# Mutating an antibody Fv against ribosomal protein uL29

The surface this antibody Fv covers is mostly one helix, where glutamates, lysines and arginines mix with nonpolar side chains, together with leucines from a second helix. It belongs to large ribosomal subunit protein uL29 of a Thermoproteota archaeon.

Target sequence: MKVKELRKLSREERLKRLEELRLELIKYRGLFTAGKPPKNVKLLRNLRKEIARILTINREEELKNETKKK

Starting design: VH: QVQLQQSGGGSVKPGGSLKLSCSASGFKIENYTMSWVRQTPEKRLEWVASMHLVEWENYPDTVKGRFTISRDTVKNIVYLQMSSLRSEDTAMYYCVRGLIGMDYWGQGTTVTVSS VL: DVLLTQTPLSLPVSLGEQASISCRSSQSLLDDYGNTYLEWYLQKPGQSPKLLIYKVSNLESGVPDRFSGSGSGTDFTLKISRVEAEDLGIYYCFQRRDGRFTFGGGTKLEIK

Predicted complex (target, then binder):
Amino acid sequence: MKVKELRKLSREERLKRLEELRLELIKYRGLFTAGKPPKNVKLLRNLRKEIARILTINREEELKNETKKK
Amino acid sequence: QVQLQQSGGGSVKPGGSLKLSCSASGFKIENYTMSWVRQTPEKRLEWVASMHLVEWENYPDTVKGRFTISRDTVKNIVYLQMSSLRSEDTAMYYCVRGLIGMDYWGQGTTVTVSS
Amino acid sequence: DVLLTQTPLSLPVSLGEQASISCRSSQSLLDDYGNTYLEWYLQKPGQSPKLLIYKVSNLESGVPDRFSGSGSGTDFTLKISRVEAEDLGIYYCFQRRDGRFTFGGGTKLEIK
């Protein structure tokens, strides 16, 4: 998902998504270890990018709440 | 709205083939793990195929080599190609979207395998 | 493969009673990363199954808080604090450890 789509999700939905993406990374590494490389290695990069996007959006929400506290 | 619209079921004799279709709307299928789950006449649920985000296909031993999951990300359709069908493959087949949990299920498509 | 055994197979209740459904696995469902992916589904008559609970105890969005899940390792429980008519149907537990997905045999919740 791109940033625009991820911002439409709730925080709970983004956290569920983040966990699934991390599980996909684990499976991806297991395929390499088993000698079964994935069909499209570009997909690994895409997983990492989406994880980073989710973490960025969630951090932005945390900072917004901290600013209001002050 | 997330919707999964299924088609392609029917009756076939043992050894026959069928291809099930699942048209998705409200989300892009390449962003989720898409799965097929069947329900037997005895109401048991069995997972039969998954297509993951990294295009990894996974199957239980009971169908491995006979069933193939595939997708068309342009048409936003998931398929289940079933071959060498047996009477124990008779079931209602559901197309399912996966996250942590299978959060959206299609309406189901009946497959009957009988002489 | 991991076998999930549900008890009871049939659970007659009166409306407003508490219900408790057990799911036992043949192997620990605790994965190498400290997570347990045990889920509960309800299939109402004439409908597709619906997710109620994921990761043992987390309620899916829109699921009433009278539902709760608990357990660890091999023993898991779904509880309904006050059964309503809309809760009737077949309940399934489900596990997805290590890509080997299995369902329990089901528990039919029905009126006494």

All structures and binding changes here are computed predictions, not observations. Binder residues carry HC (heavy chain) or LC (light chain), and unprefixed residues are the target's. Numbering is sequential along each chain.

At the start, CDR-H2 lies over E24, K27, Y28, L31, L43 and L47. CDR-H3 and the light chain share K16, E19 and L23, while CDR-H1 reaches M1 and R17. Each mutant is built on and compared with the working design, the best so far.

## HC L53H

HC L53H, in CDR-H2, is predicted to weaken binding. The leucine rests against E24, whereas the histidine mutant cannot be placed reliably on the target. A flat, polar ring may fit this spot poorly, but there are no dependable new contacts to confirm that. Leucine stays.

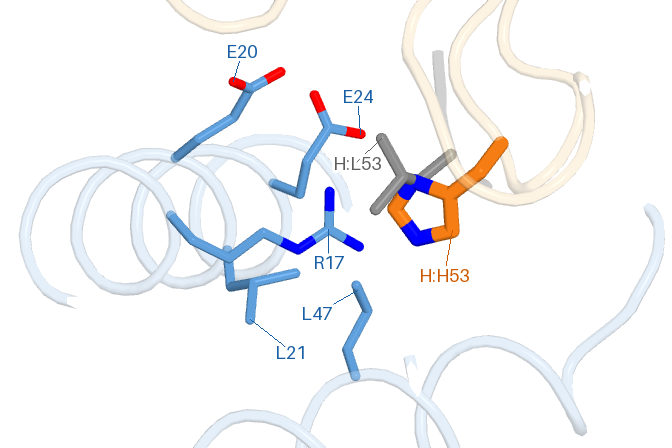
HC L53H overlaid on the earlier pose near R17, E20, L21 and E24, with the old side chain gray, the new one orange and target residues blue. Only one of the repeated predictions is pictured each time, with dashes for its possible hydrogen bonds; some don't hold up in repeat predictions, and the text doesn't count them.

## HC V54M

HC V54M is predicted to strengthen binding greatly. Valine at this CDR-H2 position touches Y28, L43 and L47. Methionine keeps both leucines, adds L44 and lies against E24 in place of Y28. Its longer, flexible side chain probably reaches further into the leucine patch. This mutant becomes the working design.

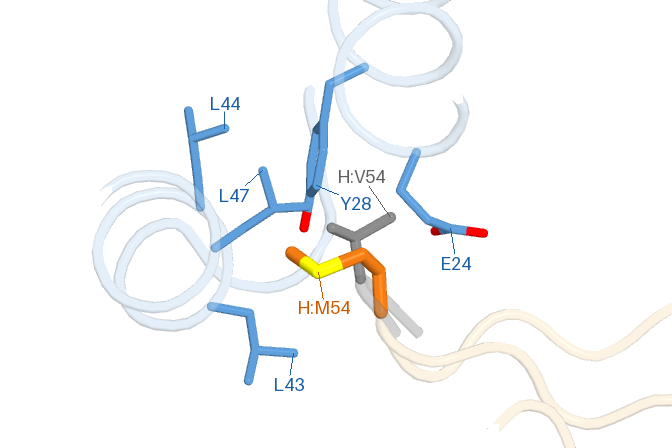
HC V54M with target E24, Y28, L43, L44 and L47.

## HC L53R

With HC L53R, binding is predicted to weaken sharply. Arginine might seem a natural partner for E24, which the leucine touches, but no convincing bound arrangement emerges. Fit may matter more here than an opposite charge. The mutation is dropped.

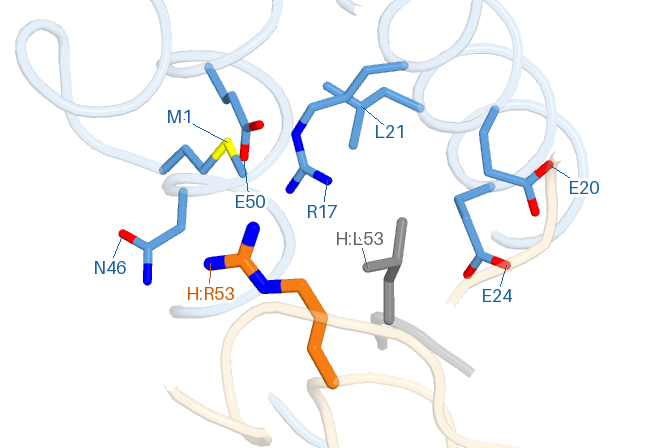
HC L53R superimposed on the earlier pose, among target R17, E20, L21 and E24.

## HC W56D

The CDR-H2 mutation HC W56D is predicted to strengthen binding. Tryptophan lies across K27, Y28 and L31; aspartate instead forms a salt bridge with K27 and a hydrogen bond to Y28. These apparently outweigh two costs: the new negative charge sits near E24, and HC H52 loses its hydrogen bond to that glutamate. The working design now carries HC V54M + HC W56D.

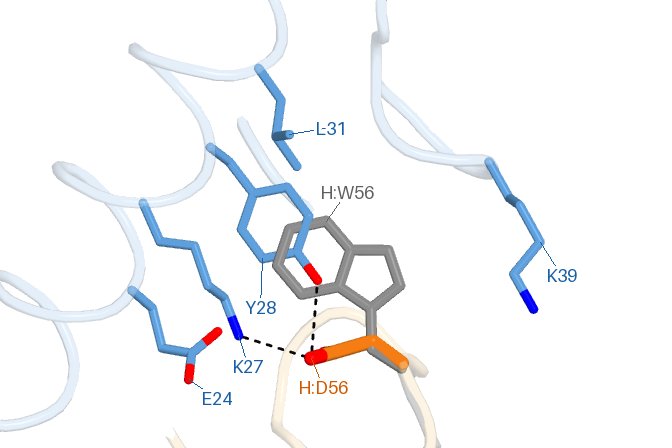
HC W56D beside target E24, K27, Y28 and L31.

## HC K28L + HC L53F + HC I100E + LC K55V

Together, these mutations are predicted to weaken binding severely. In the working design, HC K28 and LC K55 form salt bridges with E5 and E19 respectively, HC L53 touches E24, and HC I100 sits against K16, E19 and E20. The mutant has no trustworthy pose. Removing two salt bridges and putting an acid near two glutamates could both hurt, though no single cause is isolated. None is kept.

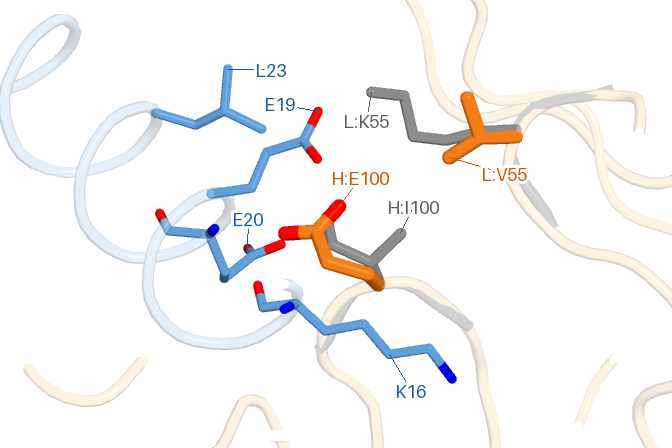
HC I100E and LC K55V laid onto the earlier pose, with target K16, E19, E20 and L23.

## HC L53K + LC N35L + LC Y54Q + LC L59N

Much weaker binding is predicted for this combination. It replaces the leucine against E24 and the framework residue LC Y54, which hydrogen-bonds to E12 and leans on K16. LC N35 and LC L59 only graze E19 and E12, respectively. The mutant's placement is uncertain, so blame cannot be assigned, although HC L53K resembles the earlier arginine mutation. The working design stands.

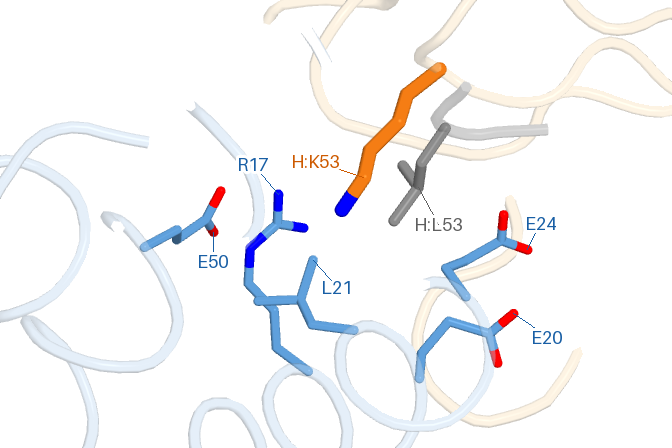
HC L53K overlaid on the earlier pose near target R17, E20, L21 and E24.

## HC H52W

HC H52W is predicted to weaken binding. The CDR-H2 histidine scarcely reaches E24, while tryptophan spreads over E20, L23, E24 and K27. Backbone hydrogen bonds also appear from HC M54 to E24 and from HC I100 to E20. Elsewhere, the salt bridge from HC K28 to E5 and the hydrogen bond from LC Y54 to E12 disappear, as does a like-charge approach between LC E60 and E12. These mixed changes do not clearly explain the result. Histidine stays in the working design.

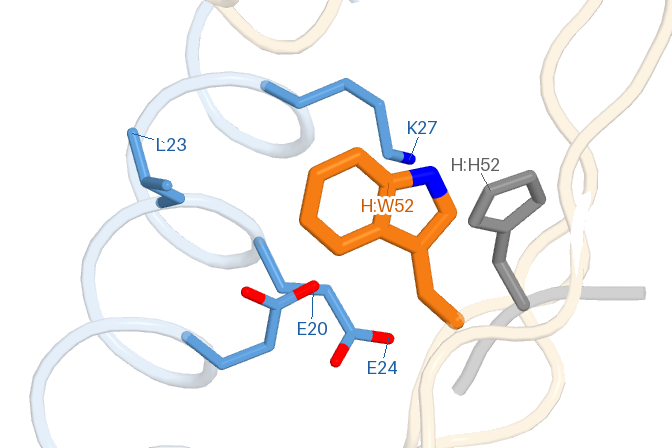
HC H52W with target E20, L23, E24 and K27.

## HC L53I

Binding is predicted to weaken with HC L53I. Leucine's packing against E24 gives way to glancing contacts with R17, E20, L21 and L43, although HC H52 now touches and hydrogen-bonds to E24. Isoleucine branches nearer the backbone and may sit less well among these loop neighbors. The mutant is set aside.

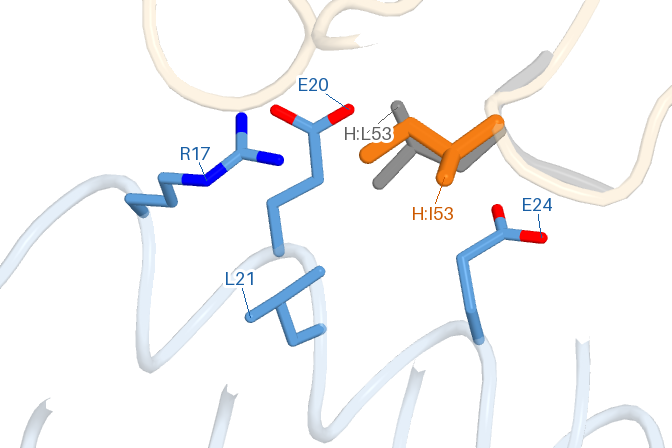
HC L53I near target R17, E20, L21 and E24.

## HC N31A + HC L99Y + LC K55L + LC R96L

This set is predicted to weaken binding substantially. The new light-chain leucines make no lasting target contact, forfeiting salt bridges from LC K55 to E19 and LC R96 to E20. LC Y37 also releases E19, though LC N35 gains a hydrogen bond to it. HC A31 keeps the backbone bond to R17 but loses M1, and HC Y99 touches E20 and L23 instead of R17 and E20. Lost charge pairing is a plausible cause, but it is not tested separately. The set is discarded.

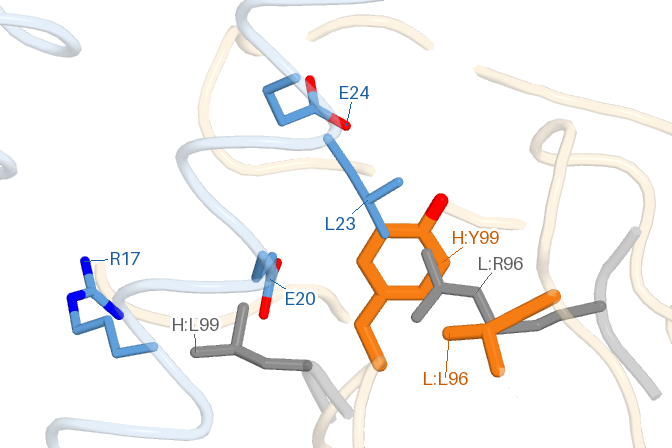
HC L99Y and LC R96L with target R17, E20, L23 and E24.

## HC M54S + HC E55G + HC I100F + LC R96H

The prediction for this mutant is far weaker binding. HC M54 contacts Y28, L43, L44 and L47 in the working design, but serine merely brushes L43, and HC G55 loses the glutamate's contact with that leucine. In CDR-H3, HC F100 keeps E20 while trading K16 and E19 for L23. LC H96 does not maintain the salt bridge to E20. Uncovering the leucine patch probably contributes, and nothing is carried forward.

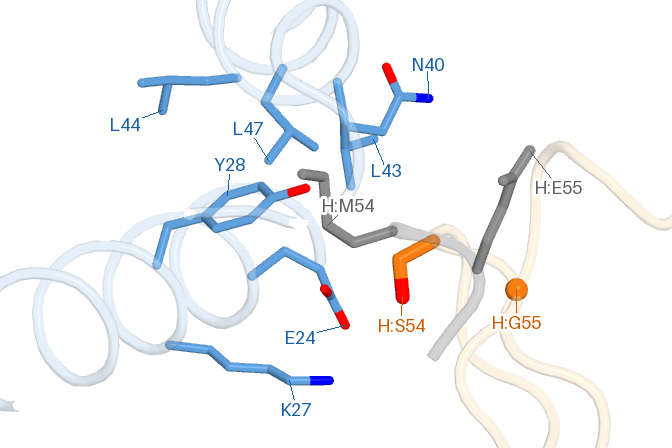
HC M54S and HC E55G near target Y28, L43, L44 and L47.

## HC L53P

HC L53P is predicted to weaken binding greatly. The leucine that meets E24 is gone, and no reliable complex is obtained. Proline restricts the backbone and lacks an amide hydrogen, so it may distort CDR-H2. The working design is unchanged.

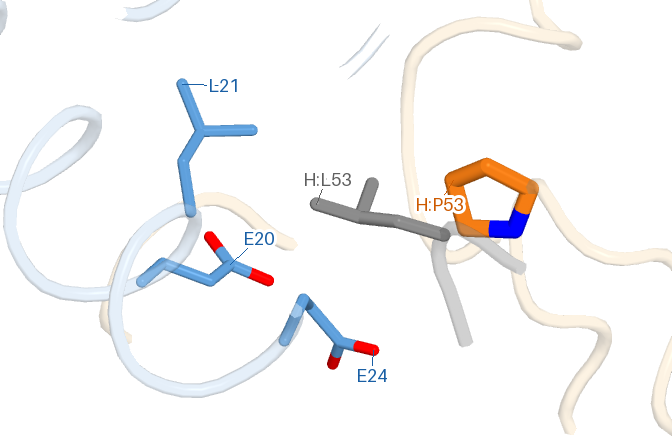
HC L53P beside target E20, L21 and E24.

## HC L53I + HC E55Y + LC N35V + LC Y54W

These mutations are predicted to weaken binding by a wide margin. HC I53 leaves E24 and only skims L21, while HC Y55 exchanges contact with L43 for a hydrogen bond to E24. LC V35 settles against L23, and LC W54 keeps K16 but loses the hydrogen bond to E12. LC Y37 also loses its hold on E19. The losses span both chains and cannot be traced to one mutation. The mutant is not kept.

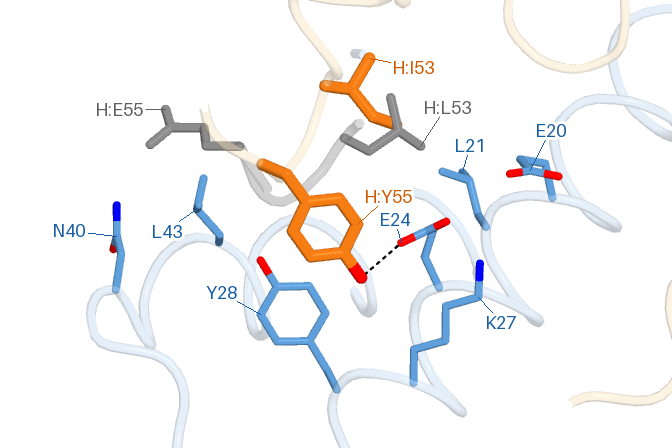
HC E55Y and HC L53I with target L21, E24, Y28 and L43.

## HC M54I

HC M54I is predicted to leave binding about the same. Isoleucine retains Y28 and L47, gives up L43 and L44, and picks up E24 and K27. Hydrogen bonds form from the backbones of HC L53 and HC I54 to E24, and from HC H52 to E24 and K27. Gains on one helix seem to balance losses on the other, so the working design keeps methionine.

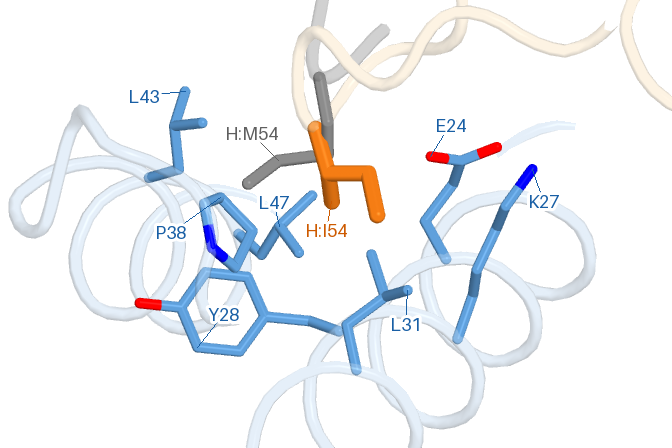
HC M54I among target E24, K27, Y28, L43 and L47.

## HC T33L + HC H52W + HC L53I + HC M54I

This heavy-chain combination is predicted to strengthen binding. HC W52 lies against E24 and K27, where histidine only grazed E24. HC I53 keeps the E24 contact, HC I54 trades L43 and L44 for K27, and both backbones hydrogen-bond to E24. In CDR-H1, HC T33L just shifts a faint contact from E20 to E24.

Nearby, HC D56 gains packing against K27 and L31 and no longer crowds E24's charge, while HC N58 hydrogen-bonds to K27. The salt bridge from HC K28 to E5 and the contact of HC L99 with R17 are lost.

Singly, two of these CDR-H2 mutations are unfavorable and the third is neutral. They may reshape the loop cooperatively, but HC T33L has no test of its own and could also matter. All four enter the working design.

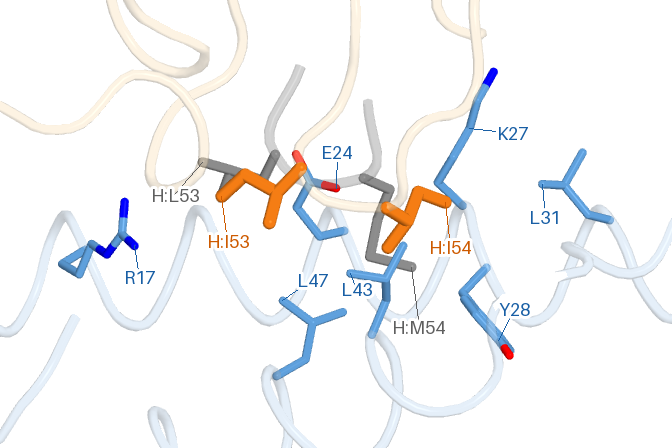
HC M54I and HC L53I with target E24, K27, Y28 and L47.

## LC Y54W

Essentially no change in binding is predicted for LC Y54W. Tyrosine and tryptophan both rest against K16, suggesting that either ring serves at this framework position. HC Y32 loses its contact with M1 at no evident net cost. Tyrosine is retained.

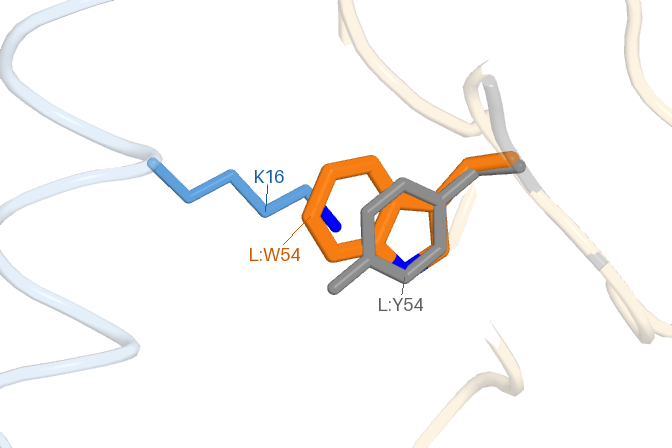
LC Y54W beside target K16.

## HC T33L + HC H52W + HC L53I + HC V54I + HC W56D

The best design overall carries these five mutations with the original light chain, and is predicted to bind far more strongly than the start. Its interface is modelled with confidence.

Final design: VH: QVQLQQSGGGSVKPGGSLKLSCSASGFKIENYLMSWVRQTPEKRLEWVASMWIIEDENYPDTVKGRFTISRDTVKNIVYLQMSSLRSEDTAMYYCVRGLIGMDYWGQGTTVTVSS VL: DVLLTQTPLSLPVSLGEQASISCRSSQSLLDDYGNTYLEWYLQKPGQSPKLLIYKVSNLESGVPDRFSGSGSGTDFTLKISRVEAEDLGIYYCFQRRDGRFTFGGGTKLEIK

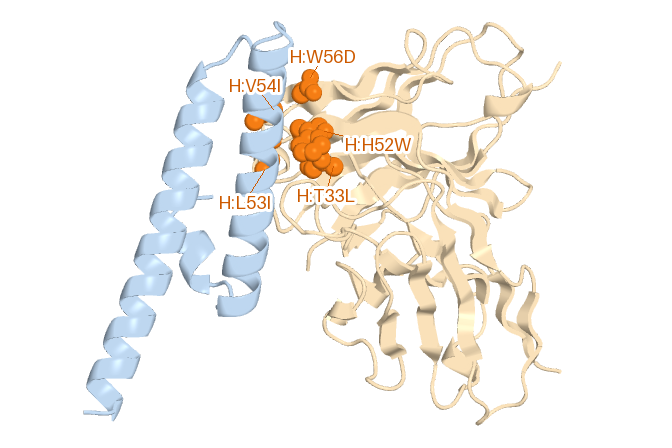
The whole final complex, with the target pale blue, the binder pale orange and side chains that differ from the start as orange spheres.

The predictions favor a CDR-H2 fitted closely around E24 and K27. HC position 54 suits a sizeable nonpolar side chain, methionine or isoleucine, that reaches Y28 and L47. At HC 56, an aspartate paired with K27 is preferred to tryptophan. HC 53 favors leucine over every single replacement tried; isoleucine there, like tryptophan at HC 52, is favored only within the final combination.

Further along the helix, the favored designs keep aliphatic HC L99 and HC I100 against E20 and its neighbors, LC Y37 and positively charged LC K55 at E19, and an aromatic ring at LC 54 against K16, which also pairs with LC E60 in the final model. Support for these is less direct, coming mostly from retained contacts and combined mutations.

The predictions argue against histidine, arginine or proline at HC 53, and against combinations that shrink HC 54 and 55 or strip the positive partners from E19 and E20.